User: The target is a DUF1850 domain-containing protein from Spirochaetales.

Target sequence: MIPLHLFSYKSLERCFLLLLSLTSPLGFVPAQEQPVTYKLCINQGGYPVAELPLPSSGEFILTYVHSIHKRPVYEYFRADQGLLVLYELRYDTTSTGMPFDAEGGFRMENGLFIVTMNRHFQTLPLFVSPVPGHGVIIDRHLYLFTEWVTEDTALELSVKGP

Starting minibinder: GIKQRFEGNRLIVEFEKEPGQSDKDFRREAMSKVREVYEKYKDRIKSGEYTVDDDKLPKRYEVVFQ

Predicted complex (target, then binder):
Amino acid sequence: MIPLHLFSYKSLERCFLLLLSLTSPLGFVPAQEQPVTYKLCINQGGYPVAELPLPSSGEFILTYVHSIHKRPVYEYFRADQGLLVLYELRYDTTSTGMPFDAEGGFRMENGLFIVTMNRHFQTLPLFVSPVPGHGVIIDRHLYLFTEWVTEDTALELSVKGP
Amino acid sequence: GIKQRFEGNRLIVEFEKEPGQSDKDFRREAMSKVREVYEKYKDRIKSGEYTVDDDKLPKRYEVVFQ
């Protein structure tokens, strides 16, 4: 019987798991790679007012409250090849009703219209809404444009990286 | 053309482009039908889906009722 201190079974289990991971890449220990990531650039008149790191997915959500219907709108973006790609729109079915443009199709689920899109932008111009809640959501954190500029300010969004 | 059928608690609308019909006219016709179905049944719709093919041409509108 192997001595008890050489058979710390919790240590041996961890050693076996480590050996299995090391054999998968033929003894290669994966480098401590940092994910290649884009940054969301927010500019006013060509001057930077914010740069926000994006997750490795390159995704963020542009959100605002519709000025007439007072319901939130969510525009889903990803950074791809230096472009902003709008790939999905979500809004409440009590707002503007069925989507007018649905070239990518749509579904209705849980009181939301979910519209598939594929629009590409080098830059995305917008005016900061006077209705509170206009901003971007990154990793479930909302960044309000009014944290940097006043309402009715013209901004340009773009992506930079890696 | 447009074909419509019920299967249990589902309404299924399928779209097929006519010979000589432009893509633009086909999309417009399909969306008009989708809107007609939605407006007629919207108070009873649990979920729904309008799908397109790889060329963004209309394929199907399916509605599940409450």

Expert: Every structure and binding effect discussed here is computed, not measured.

User: Can the binder edit p.Gly48Leu be regarded as beneficial for engaging the target?

Expert: Yes, it is predicted to be beneficial. Gly48, in the binder's third strand, offers only a backbone hydrogen bond to target Met108. Leucine keeps that bond and lays its side chain against target Phe106, Arg107 and Met108, probably burying more nonpolar surface. This mutant becomes the working design.

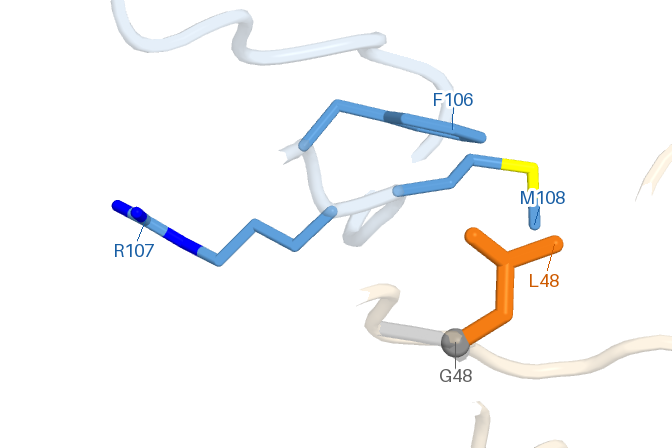
The p.Gly48Leu edit, with the old residue gray, the new one orange, and target Phe106, Arg107 and Met108 blue. Here and below, any dashes link polar atoms that lie close in one sampled model; only those that persist from model to model count as bonds in the text.

User: Quick check on p.Leu48Lys with p.Lys56Pro: gain, loss, or wash?

Expert: A large predicted loss. The mutant cannot be placed reliably on the target, so its contacts are unknown. Lysine puts a charge where leucine meets nonpolar groups, and proline may distort the binder loop near target Glu103, but either edit could be responsible.

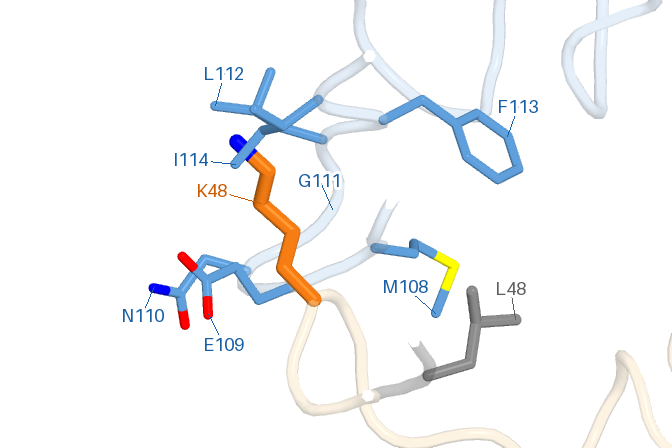
The p.Leu48Lys edit, overlaid on the earlier design's pose, beside target residues Met108 through Ile114.

User: If p.Lys46Arg goes into the binder, is the complex more or less stable?

Expert: About equally stable, as modelled. Either positive side chain at this third-strand position only grazes target Met108, so little appears to change. The working design keeps Lys46.

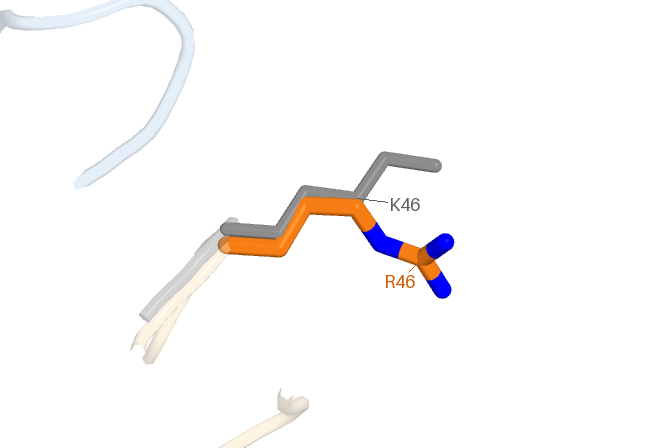
The p.Lys46Arg edit, with no target residue near enough to draw.

User: Can p.Tyr38Lys be considered beneficial?

Expert: No, it is predicted to be highly detrimental. Tyr38, in the binder's first helix, rests against target Met98 and Phe113, whereas lysine retains only Met98. Binder Ile45 also loses target Met108. New contacts, from binder Met31 to target Phe106 and binder Lys56 to target Glu103, apparently cannot replace the ring's packing.

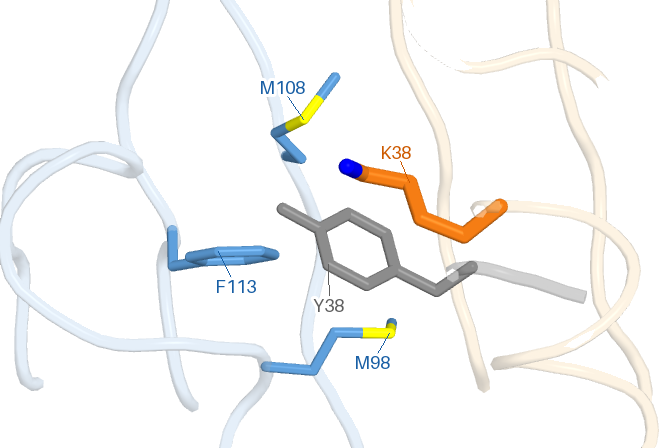
The p.Tyr38Lys edit with target Met98, Met108 and Phe113.

User: Is p.Tyr50Asn a gain, a loss, or a wash?

Expert: A large computed loss. Tyr50, in the binder's third strand, touches target Ala102, Gly105 and Phe106. Asparagine keeps the contact and backbone hydrogen bond with Phe106 but misses the others, and binder Met31 loses Ala102 too. A small polar side chain seems a poor cover for this patch.

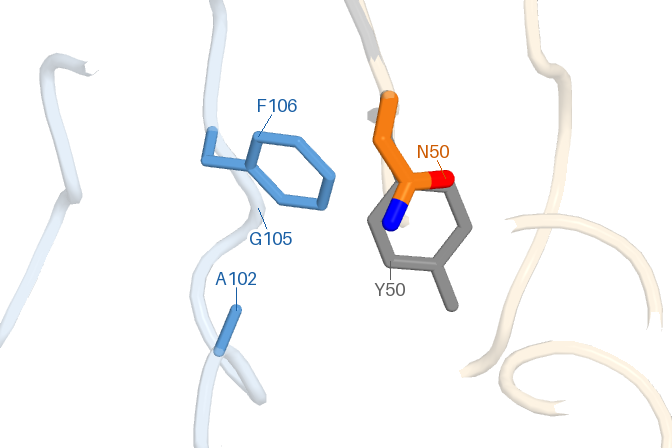
The p.Tyr50Asn edit with target Ala102, Gly105 and Phe106.

User: Would p.Ile45Met make the complex more or less stable?

Expert: Less stable, by prediction. Both side chains reach target Met108 from a binder loop, so the contacts do not explain the decline.

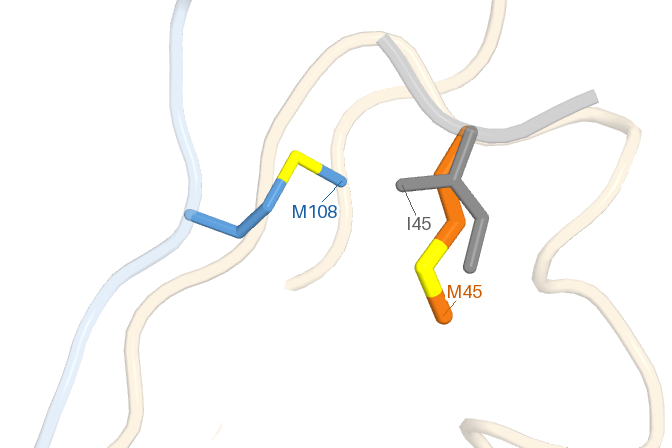
The p.Ile45Met edit beside target Met108.

User: Does p.Tyr38Arg benefit engagement of the target?

Expert: No, it is expected to be very detrimental. Like lysine, arginine holds target Met98 but gives up Phe113, and binder Arg35 now loses Met98. This suggests that a flexible, charged chain cannot stand in for the aromatic ring.

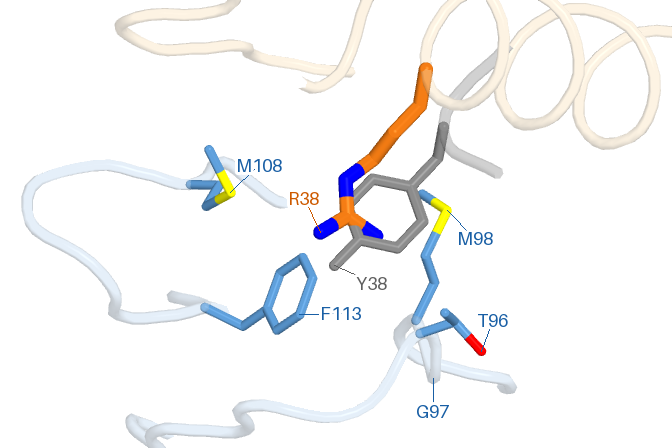
The p.Tyr38Arg edit with target Thr96, Gly97, Met98, Met108 and Phe113.

User: What about p.Ser47Tyr with p.Glu49Tyr: gain, loss, or wash?

Expert: A large predicted loss. These third-strand positions still touch target Glu109 and Arg107, respectively, so the contacts offer no explanation. Removing a negative charge beside Arg107 might matter, as might the added bulk, but the edits are not separated here.

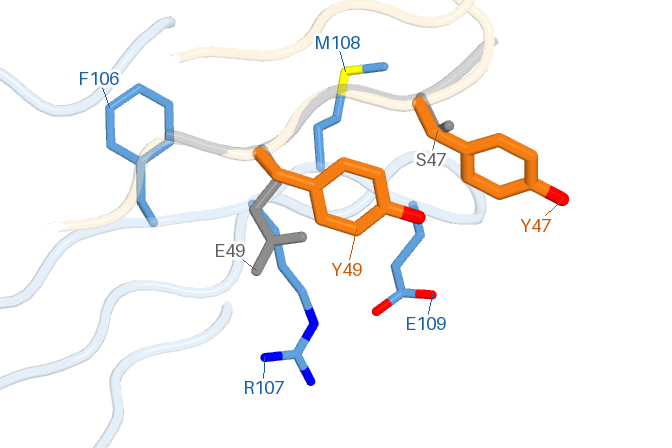
The p.Ser47Tyr and p.Glu49Tyr edits with target Phe106, Arg107, Met108 and Glu109.

User: With p.Arg35Lys and p.Leu48Gln, is the complex more or less stable?

Expert: Much less stable in the model. In the binder's first helix, position 35 trades target Met98 for Phe100. Gln48 stays bonded to target Met108 but lets go of Phe106 and Arg107. Binder Met31 and Tyr50 also lose target Ala102, and binder Val34 loses Met98. Nonpolar packing seems to loosen broadly, though neither edit can be singled out.

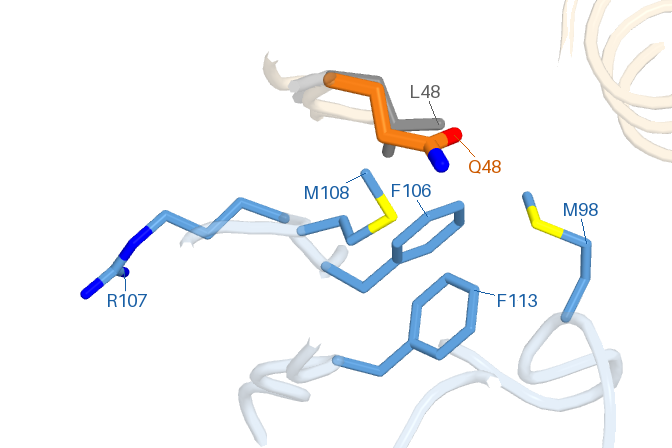
The p.Leu48Gln edit with target Met98, Phe106, Arg107, Met108 and Phe113.

User: Can p.Tyr50Met be regarded as beneficial?

Expert: No, it is predicted to be inconsequential. Methionine drops target Gly105 but keeps Ala102, Phe106 and the backbone bond. Binder Met31 gains target Asp101 and Phe106, while binder Val34 loses Phe106. A ring therefore seems dispensable here if the replacement is nonpolar and long enough. The working design is unchanged.

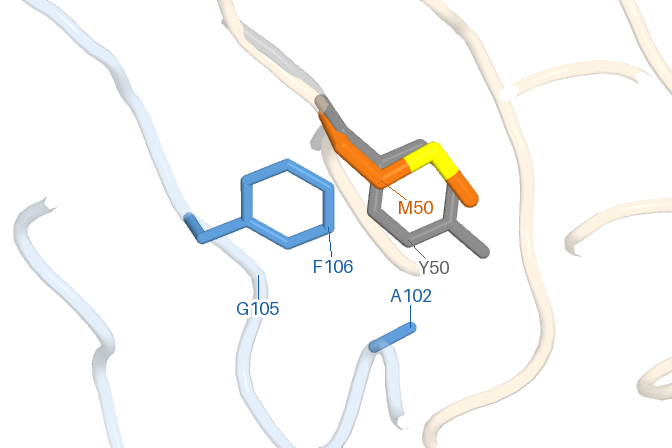
The p.Tyr50Met edit with target Ala102, Gly105 and Phe106.

User: Quick check on p.Tyr50Leu with p.Lys56Gly: gain, loss, or wash?

Expert: A predicted gain. Binder Leu50 keeps target Ala102, Phe106 and the backbone bond while giving up Gly105, and loop position 56 only skims target Glu103 before and after. Binder Met31 again picks up target Asp101 and Phe106 as binder Val34 leaves Phe106. Methionine at 50 produces the same pattern without a gain, so contacts alone do not account for it. Leucine's shape or glycine's flexibility could contribute. Both edits join the working design.

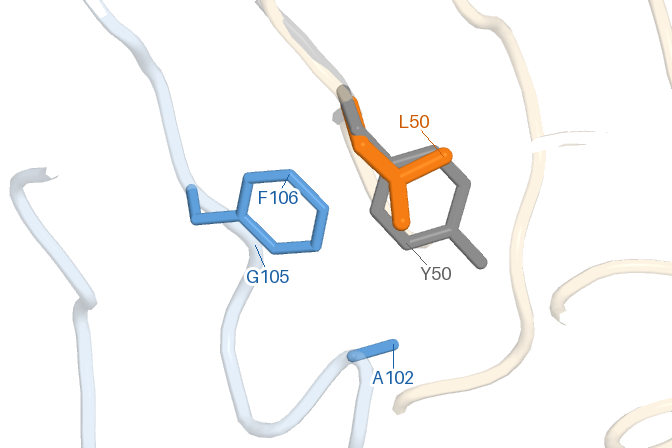
The p.Tyr50Leu edit with target Ala102, Gly105 and Phe106.

User: If p.Leu48Ile goes in, is the complex more or less stable?

Expert: Far less stable, as computed. Isoleucine keeps the contact and backbone bond with target Met108 but loses Phe106 and Arg107. Binder Val34 replaces Met31 against target Phe106. Since leucine and isoleucine are isomers, shape is the likely cause: branching next to the backbone may put the bulk where it helps less.

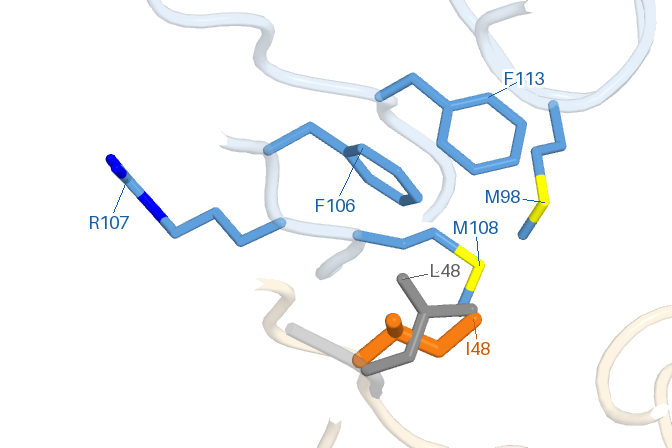
The p.Leu48Ile edit with target Met98, Phe106, Arg107, Met108 and Phe113.

User: Is p.Gly56His beneficial for engagement?

Expert: No, its predicted effect is negligible. Histidine, like glycine, merely brushes target Glu103. That hints that glycine's flexibility is not essential in this binder loop, although the working design keeps Gly56.

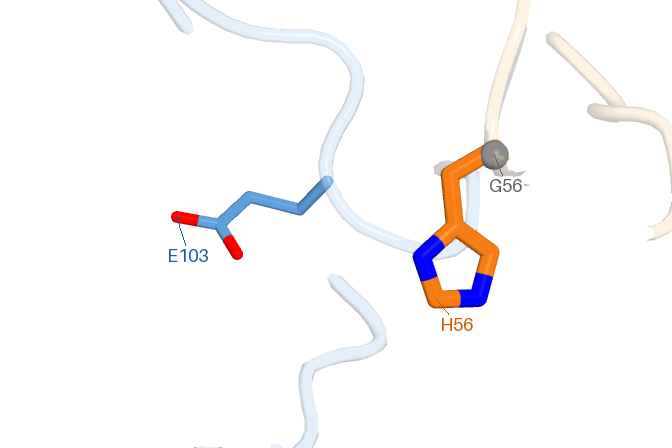
The p.Gly56His edit near target Glu103.

User: Gain, loss, or wash for p.Arg35Gln with p.Leu50Ile?

Expert: A large modelled loss. Binder Arg35 lies against target Met98, whereas glutamine makes only glancing contact with Met98 and Phe100. Binder Ile50 keeps target Phe106 and the backbone bond but loses Ala102, and binder Met31 loses target Asp101 and Ala102. Either edit may loosen the hold on this target loop.

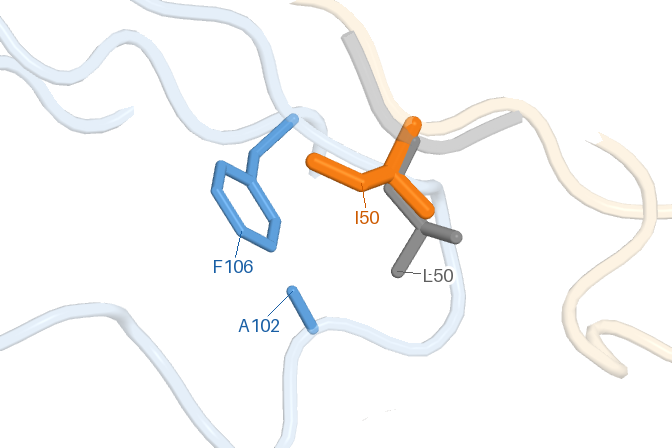
The p.Leu50Ile edit with target Ala102 and Phe106.

User: Would p.Leu50Ile with p.Pro58Ser leave the complex more or less stable?

Expert: Much less stable, by prediction. No dependable bound arrangement emerges, so new contacts cannot be read. In the working design, Pro58 sits in a loop just within reach of target Ala102. Losing its rigidity could matter, and isoleucine at 50 is again a suspect, but neither is isolated.

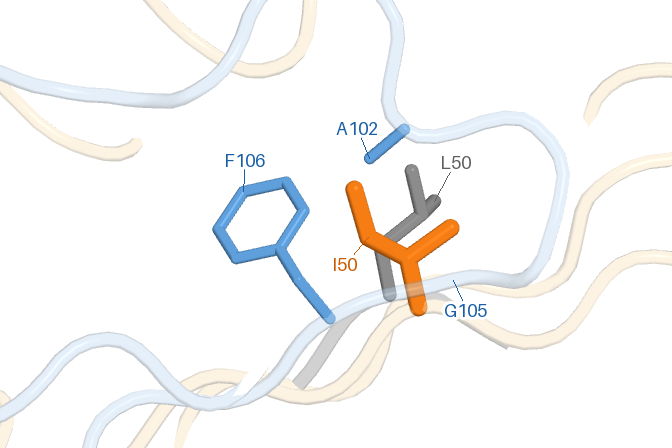
The p.Leu50Ile edit with target Ala102, Gly105 and Phe106.

User: Can p.Leu48Ala be counted as beneficial?

Expert: No, it is predicted to be strongly detrimental. Alanine keeps the backbone bond to target Met108 but none of leucine's packing. Binder Met31 loses target Asp101 and Phe106, and binder Leu50 loses target Ala102. Binder Val34 and Tyr38 gain target Phe106 and Met108, respectively, apparently too little to offset the shortened side chain.

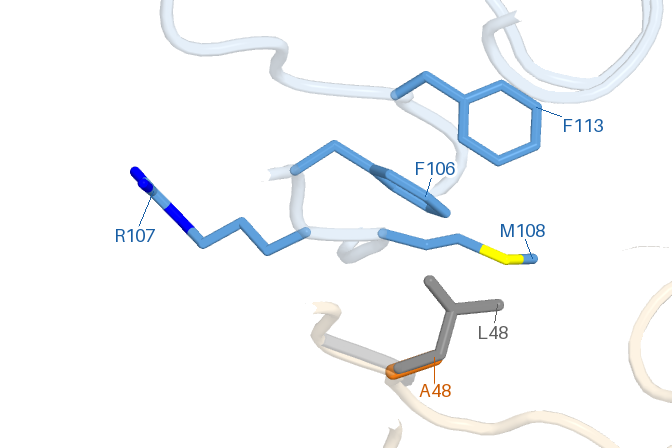
The p.Leu48Ala edit with target Phe106, Arg107, Met108 and Phe113.

User: And p.Arg35Lys with p.Leu50Tyr: gain, loss, or wash?

Expert: A computed loss. Binder Lys35 still meets target Met98. Tyrosine regains target Gly105 and binder Val34 regains target Phe106, but binder Met31 loses target Asp101 and Phe106. This fits a preference for leucine at 50, though the lysine may share responsibility.

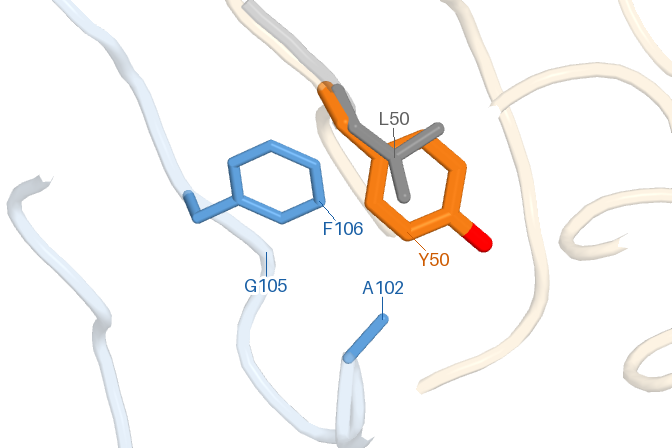
The p.Leu50Tyr edit with target Ala102, Gly105 and Phe106.

User: If p.Tyr38Gly and p.Leu50Met go in, is the complex more or less stable?

Expert: Far less stable in the prediction. Methionine preserves leucine's contacts, but glycine loses target Met98 and Phe113 and finds no lasting partner. Binder Arg35 and Ile45 lose target Met98 and Met108, respectively, while binder Leu48 gains Met98 and binder Tyr61 gains target Phe106. The missing ring is the likelier cause, and glycine can weaken a helix, but the paired edits leave this uncertain.

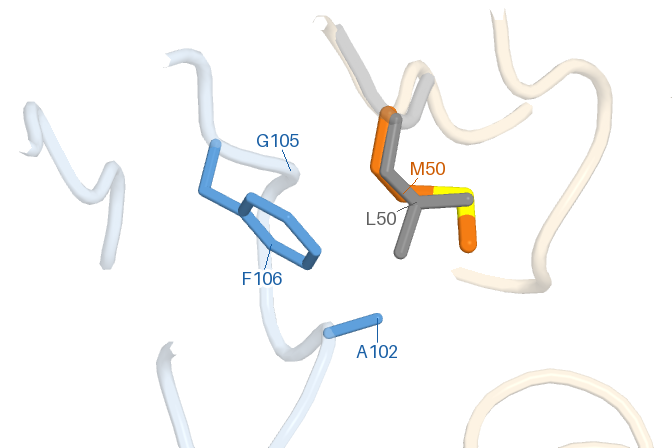
The p.Leu50Met edit with target Ala102, Gly105 and Phe106.

User: Can p.Glu49Asn be regarded as beneficial?

Expert: No, it is expected to be severely detrimental. Asparagine still touches target Arg107 but lacks the complementary charge. Binder Met31 loses target Asp101 and Phe106, binder Leu50 loses target Ala102, and binder Val34 gains Phe106. Charge attraction may help seat the strand, which would also fit the mutant carrying tyrosine at 49.

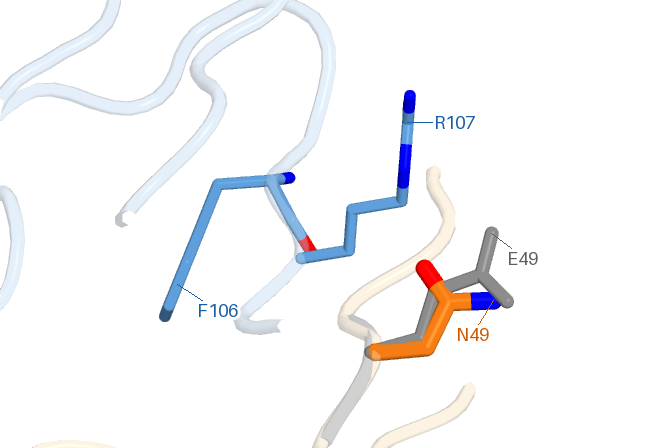
The p.Glu49Asn edit with target Phe106 and Arg107.

User: Which design is best overall?

Expert: The working design carrying p.Gly48Leu, p.Tyr50Leu and p.Lys56Gly. It is predicted to be far better than the start, and its interface is modelled with confidence.

Final sequence: GIKQRFEGNRLIVEFEKEPGQSDKDFRREAMSKVREVYEKYKDRIKSLELTVDDDGLPKRYEVVFQ

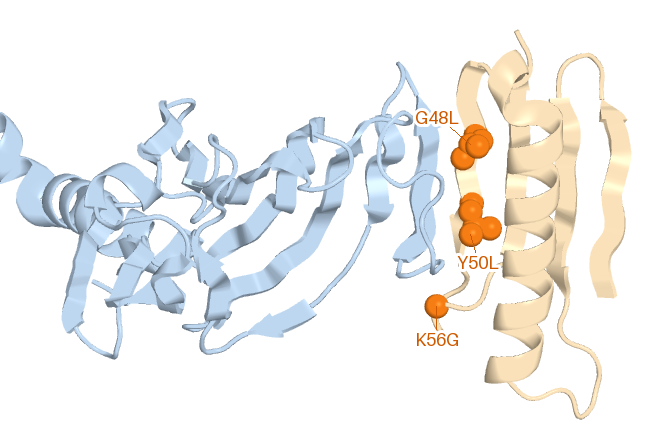
The whole final complex, with the target pale blue, the binder pale orange, and side chains that differ from the start as orange spheres.

User: What does this target want from a binder?

Expert: The predictions favor a binder strand whose positions 48 and 50 form backbone hydrogen bonds to target Met108 and Phe106 and cover the neighboring surface with nonpolar side chains. Leucine does best at 48, spanning target Phe106 to Met108. Position 50 should reach target Ala102 as well as Phe106: tyrosine and methionine both serve, and the best design has leucine. Between them, glutamate at 49 is favored beside target Arg107.

Beyond the strand, they favor aromatic binder Tyr38 against target Met98 and Phe113, and binder Ile45 against target Met108. Binder Met31, Val34 and Arg35 add helix contacts, though none is edited alone. Binder positions 46 and 56 appear to tolerate some change.

The predictions argue against shrinking or reshaping binder Leu48, putting a small polar residue at 50, removing the charge at 49, or trading the ring at 38 for a charged chain. Polar residues at 48 and isoleucine at 50 also look risky, though that evidence comes only from paired edits.